# Sulfolobus virus coat protein C-terminal domain: heavy-chain and light-chain mutations at the helical site

The most distinctive residue of this site on the Sulfolobus virus coat protein C-terminal domain is the target's only cysteine. It sat at the end of one helix, close to a second helix that carried both greasy and charged side chains. The binder was an antibody Fv, and its residues are numbered sequentially along each chain. Structures and effects alike came from computation on modelled interfaces; nothing here was measured at the bench.

Target sequence: MPKRKAPDNLVGETISRILDRCGVAGPMRATYHGFGRKIWSIAQKHGDQSSINDAIAQYQTHYGANPEILKIITESLLKLNYT

Starting binder, heavy-chain and light-chain: VH: QVQLQESGPGLVKPSETLSLTCTVSGGSIEEDYEWYGWIRQPPGKGLEWIGSIFSPVYTTYNPSLKSRVTISVDTSKNQFSLKMNSMTAADTAVYYCARLGARLNPKNPSGLVKWFQYWGQGTLVTVSS VL: QSALTQPPSVSGAPGQRVAISCTGSSANIGAGNEVHWYQQLPRTAPKLLIYGNSKRPSGVPDRFSGSQSGTSASLVITGLQPEDEADYFCQSYDNSLSAEVFGTGTKVTVL

Here is the predicted structure of the unmutated complex.
Amino acid sequence: MPKRKAPDNLVGETISRILDRCGVAGPMRATYHGFGRKIWSIAQKHGDQSSINDAIAQYQTHYGANPEILKIITESLLKLNYT
Amino acid sequence: QVQLQESGPGLVKPSETLSLTCTVSGGSIEEDYEWYGWIRQPPGKGLEWIGSIFSPVYTTYNPSLKSRVTISVDTSKNQFSLKMNSMTAADTAVYYCARLGARLNPKNPSGLVKWFQYWGQGTLVTVSS
Amino acid sequence: QSALTQPPSVSGAPGQRVAISCTGSSANIGAGNEVHWYQQLPRTAPKLLIYGNSKRPSGVPDRFSGSQSGTSASLVITGLQPEDEADYFCQSYDNSLSAEVFGTGTKVTVL
């Protein structure tokens, strides 16, 4: 009984729209898509805020990702998963 | 083509809550993935940023006002709103809604560069007994 | 003390050049945060004039130009015209205030 799963193409499309509006181009787009897939997986496994925070810190620190964009992706995907 | 129009009361009593609404036309708040915001200007004075929302879920506020401000979205009406509690005479101002432009700036790793692209006409809010 | 300071007024005759400074600090312009400029005609809403230090939106004449150096920015109006008489505000982000901040404003008078 899967009731809260969005199609994979909708997740990818959501991330792409955010990246377009924030002016993200080039190789960093793949990094943000990787982050989004990680957040989606955490959300589907009922992961807690600590796991989300660790992922944000990982991508900010290790990949140089912009923390505001990471937060926007996170909140948008969480909304998509639970609404 | 995007147009913004503020609406709400022109007079608010001290200690009461201001509630303003901005109606967006020429765009869709739910589908546009854009920043919207509120700015105020006391008569004859400068501009103060109140807060912004990346529709429909992510908000950021001026820390000097954050304790008494809420910005929200009603996607079914294509509107976003400002609530500001505990109004005083110092809050008398013209209130503007706006749509922001934003982009990544490699020199600012903490956040996006944001500017106020389109402005509403403004609505005067007077706080008086 | 404002985070972005502008001269209260500048003036020039038609056809002349005026410059408006926006003086910031290491917490805002000096941190690499870009400067945007707005024109506010009397009794109207502000209008975006320059964004990203120097970019002009469509419809803004090329006699308006912006630049940034160090902790300061400048708006230059060449070929000054009577309709340029307005208030002008700079805007940037301030890292220490965690806020979008506007300059103190400059009234341009056309003589």
């Amino acid at each position: 009984m899967p009731k809260r799963k969005a199609p994979d193409n909708l997740v990818g499309e959501t991330i792409s729209r955010i990246l377009d509006r924030c002016g993200v181009a080039g190789p960093m787009r793949a990094t943000y898509h990787g982050f989004g897939r990680k957040i989606w997986s955490i959300a589907q496994k009922h992961g807690d805020q600590s796991s989300i925070n660790d992922a944000i810190a990982q991508y900010q620190t290790h990949y140089g990702a912009n923390p505001e964009i990471l937060k926007i992706i996170t909140e948008s995907l969480l909304k998509l998963n639970y609404t | 083509q995007v147009q913004l129009q503020e609406s709400g009361p022109g007079l608010v009593k001290p200690s009461e809550t201001l509630s303003l609404t901005c109606t967006v036309s020429g765009g869709s708040i739910e589908e546009d993935y854009e920043w919207y915001g509120w700015i105020r200007q006391p008569p004859g004075k400068g501009l103060e940023w109140i807060g912004s929302i990346f529709s429909p879920v992510y908000t950021t506020y001026n820390p000097s006002l954050k304790s008494r401000v809420t910005i929200s979205v009603d996607t079914s009406k294509n509107q976003f709103s400002l609530k500001m509690n505990s109004m005083t005479a110092a809050d008398t101002a013209v209130y503007y809604c706006a749509r922001l432009g934003a982009r990544l700036n490699p020199k600012n790793p903490s956040g996006l560069v944001k500017w106020f692209q389109y402005w509403g006409q403004g609505t005067l809010v007077t706080v008086s007994s | 003390q404002s985070a972005l300071t502008q001269p209260p007024s500048v003036s020039g005759a038609p056809g002349q050049r005026v410059a408006i400074s926006c003086t910031g600090s290491s917490a805002n312009i000096g941190a690499g945060n870009e400067v945007h400029w707005y024109q506010q005609l009397p009794r109207t809403a502000p209008k975006l004039l320059i964004y990203g230090n120097s970019k002009r939106p469509s419809g803004v004449p090329d006699r308006f130009s912006g630049s940034q150096s160090g902790t300061s920015a400048s708006l230059v109006i060449t070929g000054l015209q009577p309709e340029d008489e307005a208030d002008y505000f700079c805007q940037s982000y301030d890292n220490s205030l965690s806020a979008e901040v506007f300059g103190t404003g400059t009234k341009v008078t056309v003589l």

The cysteine is C22. In the starting model, heavy-chain L104 paired with it backbone to backbone, and heavy-chain L112 packed on it and on target I69. Around this apolar center lay charges: target R21 faced heavy-chain E34, and target E68 faced heavy-chain K114. Heavy-chain Y33 covered target T14, R17 and I18, while the CDR-H2 loop, with F54, P56, V57 and Y58, ran along the second target helix from E68 to K79. The light-chain made no listed contact.

Each mutant below was compared with the parent sequence, meaning the best design up to that point.

## Heavy-chain Y33F/F54Y/L104G/L112Q

With Y33F/F54Y/L104G/L112Q, the predicted association of this binder with the target seemed to deteriorate badly, and the parent sequence was kept. Y33 had packed on target T14, R17 and I18, F54 on I72, L104 on N66, and L112 on C22 and I69. The mutant settled into no reliable placement, so its new contacts could not be read. Two leucines had been lost at once, alongside two aromatic swaps, and the damage cannot be assigned to any one of them.

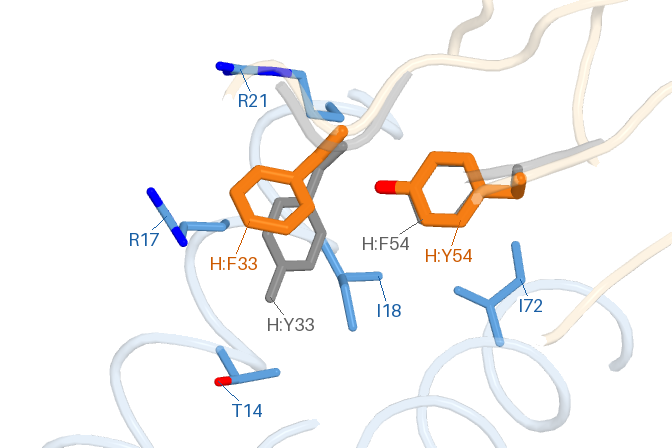
Heavy-chain Y33F and F54Y laid onto the earlier pose, with the old side chains in gray, the new ones in orange and target T14, R17, I18, R21 and I72 in blue. The close-ups each come from a single predicted structure, whose polar contacts are dashed; the description keeps to bonds found in a majority of the models.

## Heavy-chain P56D

Predicted affinity class for P56D: improved, by a large margin. The mutant became the new parent sequence. P56, in CDR-H2, had only packed on target K79. D56 kept that packing and added a salt bridge, and heavy-chain E30 formed another with the same lysine. Heavy-chain E31 also gained a backbone hydrogen bond to target R17, while Y58 lost its packing on E75. The likely reason for the gain was charge: an acid suits a lysine better than a neutral proline does.

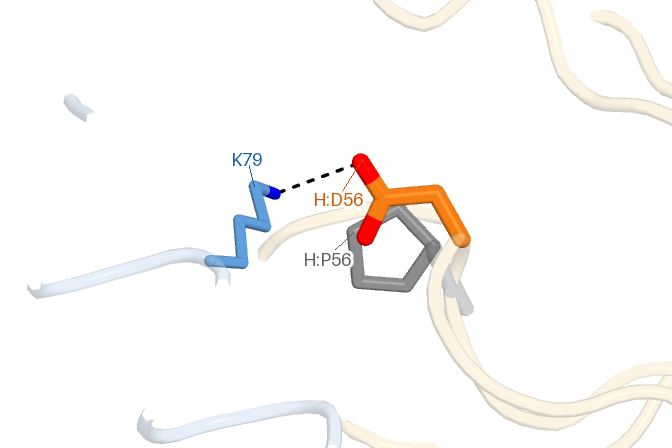
Heavy-chain P56D beside target K79.

## Heavy-chain V57N

With V57N, the overall complex seemed far more loosely bound in the prediction, and the parent sequence stayed. V57, next to D56 in CDR-H2, had packed on target E75 and K79. The mutant had no dependable modelled position, so nothing replaced those contacts on paper. Asparagine is polar where valine is greasy, and the loss of apolar packing probably contributed.

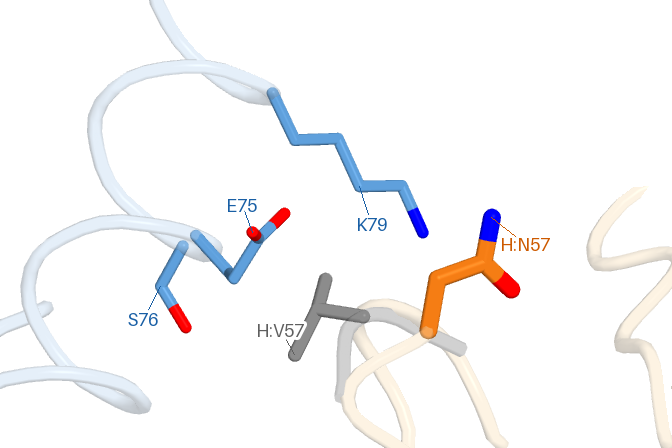
Heavy-chain V57N with target E75, S76 and K79.

## Heavy-chain E34A

The thing to know about E34A is that it was predicted to weaken the interaction with the target severely. It was not carried forward. E34, in CDR-H1, had formed a salt bridge with target R21; A34 could only pack against that arginine. F54 gained packing on target I18, but heavy-chain R99 now lay close to R21 with the same charge. Losing the acid that balanced R21 may have hurt in this parent sequence, though the contacts alone do not prove it.

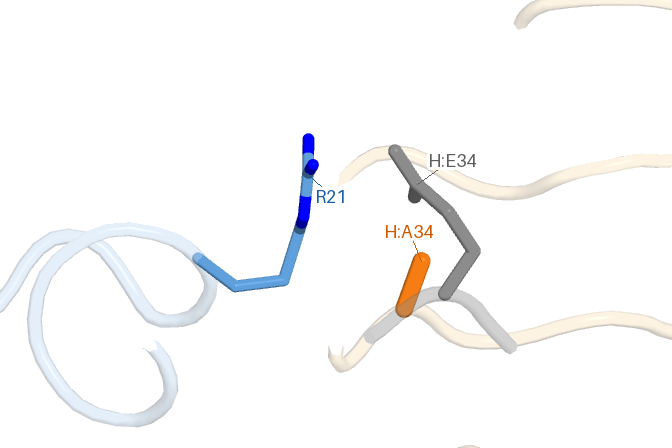
Heavy-chain E34A facing target R21.

## Heavy-chain Y33N

When Y33N was introduced into the parent sequence, predicted binding to the target declined plainly, and the mutation was dropped. Y33 had spread over target R17, I18 and R21. N33 packed on R21 alone, although its backbone gained a hydrogen bond to that residue. The backbone bond from E31 to R17 disappeared. The smaller, non-aromatic side chain covered less of the helix, which is the probable cause.

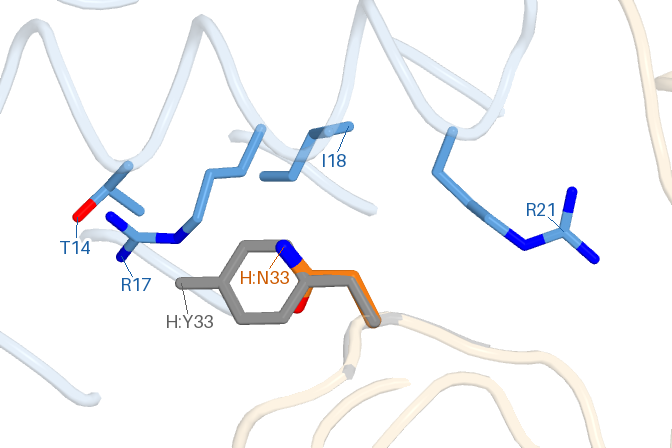
Heavy-chain Y33N with target T14, R17, I18 and R21.

## Heavy-chain L112D

With L112D, the binder was predicted to hold the target much less firmly, so the parent sequence was unchanged. L112, in CDR-H3, had packed on target C22 and I69 and made a backbone hydrogen bond to E68. No trustworthy arrangement emerged for D112. The mutation put a negative charge into an apolar contact, beside the target's own acid at E68, and both features probably counted against it.

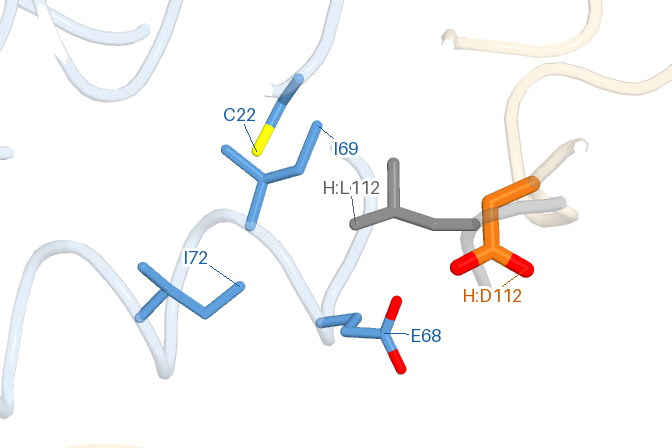
Heavy-chain L112D with target C22, E68, I69 and I72.

## Heavy-chain Y33F/S110I/G111K/L112I

With Y33F/S110I/G111K/L112I, the association of this binder with the target seemed to deteriorate in the prediction, and the mutant was set aside. F33 still packed on the first target helix, at T14, R17 and I18. I110 packed on target P67 and made a backbone hydrogen bond to N66, while K111 stayed only marginally near N66. I112 kept I69 and packed on E68, but lost C22 and the backbone bond to E68. The losses at 112 may have mattered, but four mutations came together and none can be blamed alone.

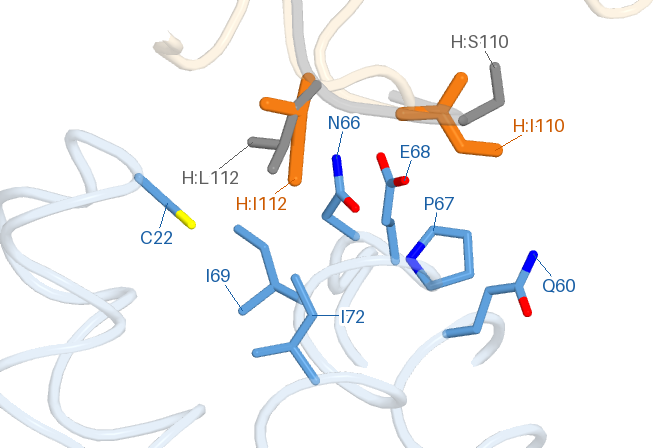
Heavy-chain S110I and L112I with target C22, Q60, N66, P67, E68, I69 and I72.

## Light-chain E100Q

Predicted affinity class for E100Q: improved, and the mutation was carried into the parent sequence. This CDR-L3 residue had no lasting contact with the target, either as glutamate or as glutamine. The mutation removed a negative charge while keeping a polar side chain of similar size. The contacts do not explain why that helped.

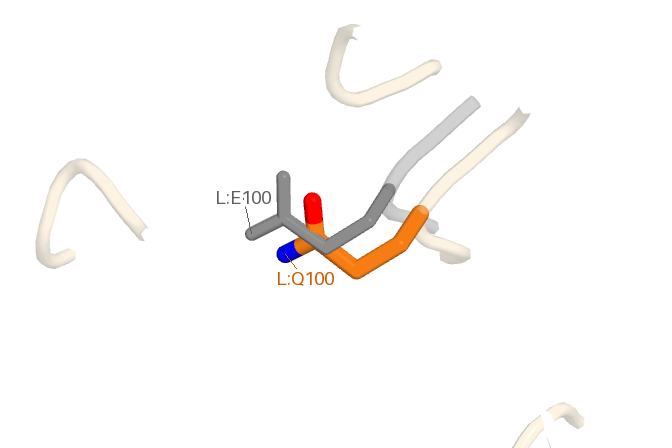
Light-chain E100Q, with no target residue close enough to be drawn.

## Heavy-chain Y33T/W35G/S110R/G111P

With Y33T/W35G/S110R/G111P, the overall complex seemed far more loosely bound in the prediction, and the parent sequence was retained. Y33 had packed on target R17, I18 and R21, and W35 on E68 and I72. G111 had made a backbone hydrogen bond to N66, with S110 at the edge of the same loop. The model could not place the mutant with confidence. Two large aromatics were gone, a plausible source of trouble, but the individual contributions remain unknown.

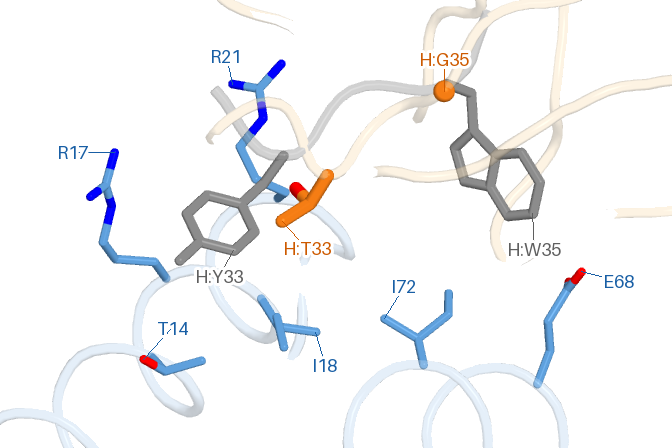
Heavy-chain Y33T and W35G laid onto the earlier pose, with target T14, R17, I18, R21, E68 and I72.

## Heavy-chain E34D/D56M/L112R/K114R

The thing to know about E34D/D56M/L112R/K114R is that it was predicted to weaken the interaction with the target greatly. The parent sequence remained in place. Before the change, E34 and D56 had bridged target R21 and K79, K114 had bridged target E68, and L112 had packed on C22, E68 and I69. The mutant again lacked a reliable pose. D56M removed the acid facing K79, and L112R put a charge into the apolar contact; either could have done harm, but they were not separated.

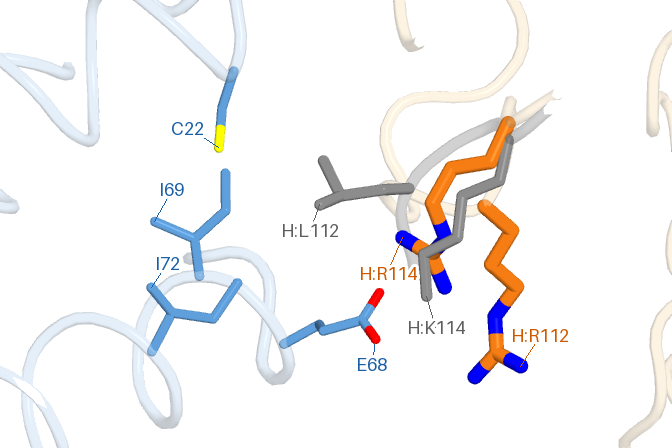
Heavy-chain L112R and K114R laid onto the earlier pose, with target C22, E68, I69 and I72.

## Heavy-chain G111K

When G111K was introduced into the parent sequence, predicted binding to the target declined, and glycine was kept. G111 had made a backbone hydrogen bond to target N66; K111 remained near that residue without it. Packing was also lost between W35 and target E68, and between K79 and both D56 and V57. A long side chain in place of none may have disturbed the loop in this setting.

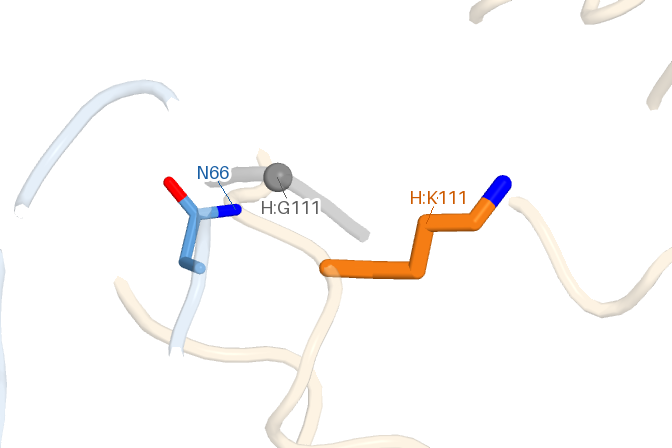
Heavy-chain G111K near target N66, with the old binder laid onto the new pose.

## Heavy-chain P109H

With P109H, the binder was predicted to hold the target about as firmly as before. The mutation was not adopted. P109 had made a backbone hydrogen bond to target N66, and H109 had no lasting contact there. That bond therefore seemed dispensable in this parent sequence.

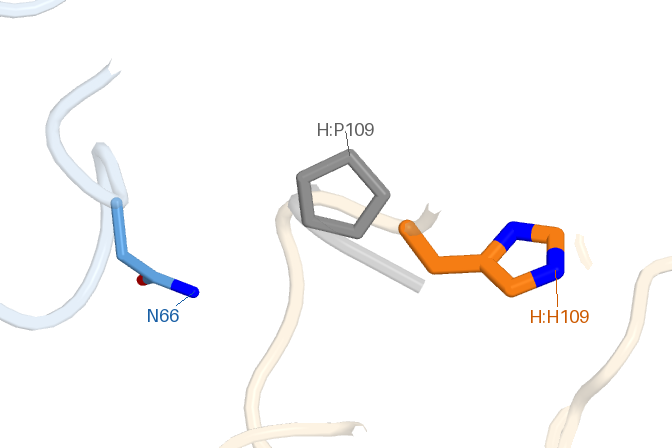
Heavy-chain P109H near target N66.

## Heavy-chain E34A, in the E100Q parent sequence

With E34A, the association of this binder with the target seemed to hold in the prediction, and the parent sequence was left as it was. The salt bridge to target R21 again gave way to packing by A34. This time Y33 gained a backbone hydrogen bond to R21, and W35 packed on C22 and hydrogen-bonded to E68. E31 lost its backbone bond to R17, and W35 its packing on E68. The new contacts may have offset the lost charge pair. Only light-chain E100Q separated this parent sequence from the one in which E34A had looked so harmful, and the contacts do not settle the difference.

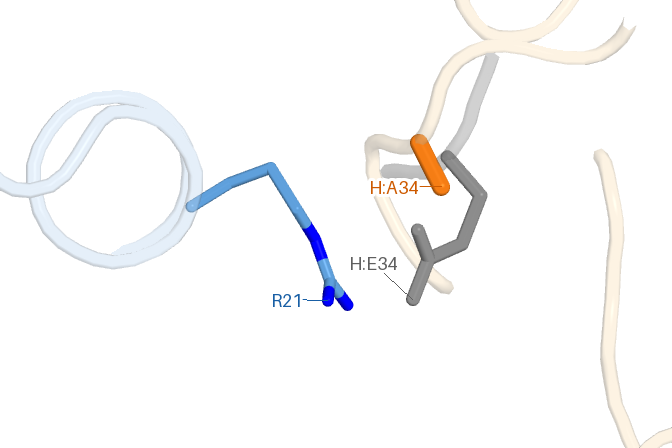
Heavy-chain E34A facing target R21.

## Heavy-chain K114R

Predicted affinity class for K114R: compromised, and the lysine stayed. Both side chains are positive, and both bridged target E68. Y58 even gained a hydrogen bond to E68, but W35 and L112 lost their packing on it. The bulkier arginine may have crowded its neighbors, so matching the charge alone was not enough.

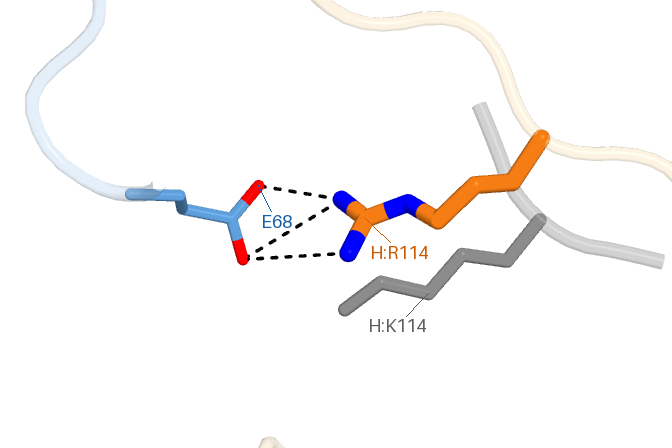
Heavy-chain K114R with target E68.

## Heavy-chain F54L

With F54L, the overall complex seemed much more loosely bound in the prediction, and the mutation was rejected. Both side chains packed on target I72, and Y33 gained a backbone hydrogen bond to R21. Against that, E30 lost its salt bridge with K79, W35 its packing on E68 and V57 its packing on E75. Leucine is greasy but not aromatic, and the missing ring was the likely weakness.

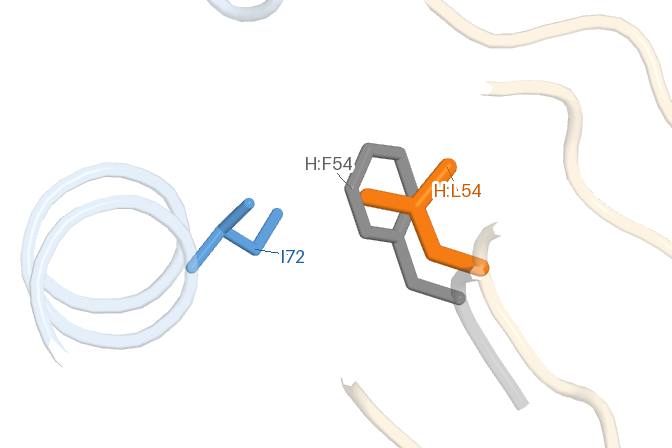
Heavy-chain F54L with target I72.

## Heavy-chain D32N/R103G/L104F/P109A

The thing to know about D32N/R103G/L104F/P109A is that it was predicted to weaken the interaction with the target. None of it was carried forward. N32 gained a backbone hydrogen bond to target R21, and G103 sat at the margin of C22 and G23. F104 kept the backbone pairing with C22 but packed on G23, V24 and I69 instead of N66. The backbone bonds of residues 109 and 111 to N66 were lost, as was the packing of D56 and V57 on K79. No single mutation can be held responsible.

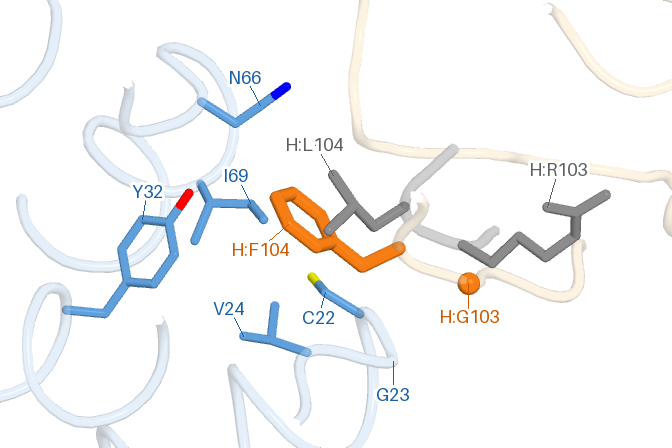
Heavy-chain R103G and L104F with target C22, G23, V24, Y32, N66 and I69.

## Heavy-chain D32Y/E34M/T60I/L112V

When D32Y/E34M/T60I/L112V was introduced into the parent sequence, predicted binding to the target declined sharply, and the parent sequence stood. Y32 made no lasting contact, M34 packed on target R21 without a salt bridge, and I60 stayed peripheral to E68. V112 kept its backbone bond to E68 and its packing on I69, but no longer packed on C22 or E68. Valine is smaller than leucine, which may have left that contact underfilled, though the other mutations cloud the reading.

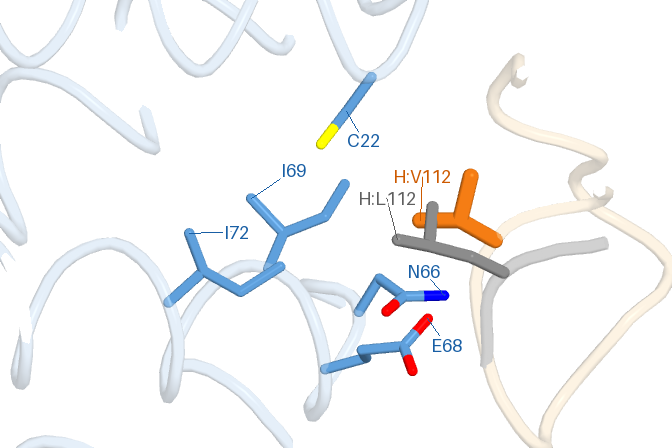
Heavy-chain L112V with target C22, N66, E68, I69 and I72.

## Heavy-chain E34A/S55N/P109H/G111K

With E34A/S55N/P109H/G111K, the binder was predicted to hold the target more firmly, and all four mutations entered the parent sequence. H109 packed on target M28 and kept its backbone bond to N66, whereas K111 lost its own. A34 packed on R21, Y33 gained a backbone bond to R21, and W35 packed on C22 and hydrogen-bonded to E68. N55 touched nothing lasting, and the E30 salt bridge and W35's packing on E68 were lost. The contact with M28 may have helped, but the gain belongs to the set: E34A and P109H had been neutral alone in this parent sequence, G111K unfavorable, and S55N untested.

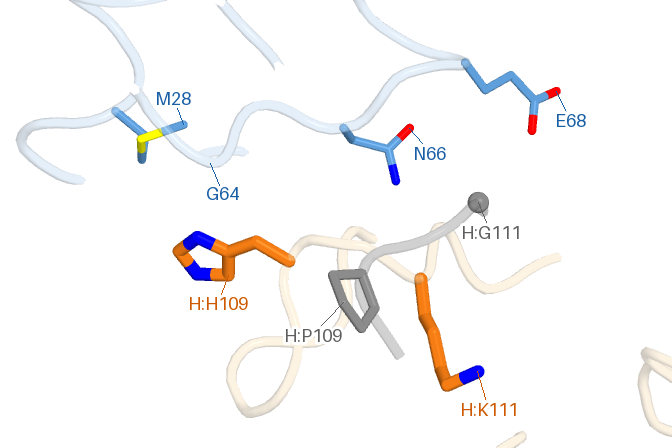
Heavy-chain P109H and G111K with target M28, G64, N66 and E68.

## Final design

This last mutant was the overall best, with predicted binding far better than the starting design's. It carried heavy-chain E34A, S55N, P56D, P109H and G111K, and light-chain E100Q.

Final binder, heavy-chain and light-chain: VH: QVQLQESGPGLVKPSETLSLTCTVSGGSIEEDYAWYGWIRQPPGKGLEWIGSIFNDVYTTYNPSLKSRVTISVDTSKNQFSLKMNSMTAADTAVYYCARLGARLNPKNHSKLVKWFQYWGQGTLVTVSS VL: QSALTQPPSVSGAPGQRVAISCTGSSANIGAGNEVHWYQQLPRTAPKLLIYGNSKRPSGVPDRFSGSQSGTSASLVITGLQPEDEADYFCQSYDNSLSAQVFGTGTKVTVL

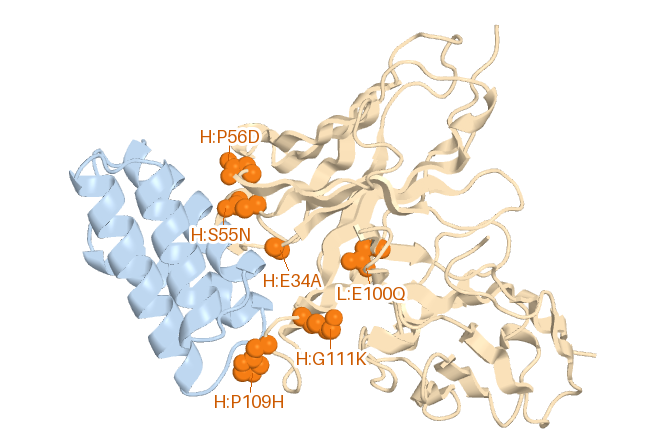
The whole final complex, with the target in pale blue, the binder in pale orange and the side chains that differ from the start as orange spheres.

## What this target wants from a binder

The predictions favor a heavy-chain interface with a greasy center and well-placed charges around it. At position 112, leucine suited target C22 and I69. Aspartate failed there alone, and glutamine, arginine, isoleucine and valine appeared only in losing combinations. Leucine at 104 is worth keeping, though its replacements were never isolated.

CDR-H2 needs an aromatic at 54 for target I72, an apolar side chain at 57 for E75 and K79, and an acid at 56 for K79. P56D was the clearest single gain. In CDR-H1, a large aromatic at 33 covers the first target helix better than asparagine. W35 also looks valuable, but was changed only alongside other residues.

Lysine at 114 is favored over arginine opposite target E68. An acid at 34 can pair with R21 but seems optional, since its removal ranged from very harmful to neutral depending on the parent sequence. Positions 109 and 111 also depend on context: histidine and lysine were accepted together in the final set, although lysine at 111 was unfavorable alone. Light-chain E100Q is favored for reasons the contacts do not show.

The things to avoid are a negative charge at 112, a polar side chain at 57 and the loss of the aromatic ring at 54. Heavy-chain R99, close to target R21 with the same charge, remains a possible weak spot in the final model.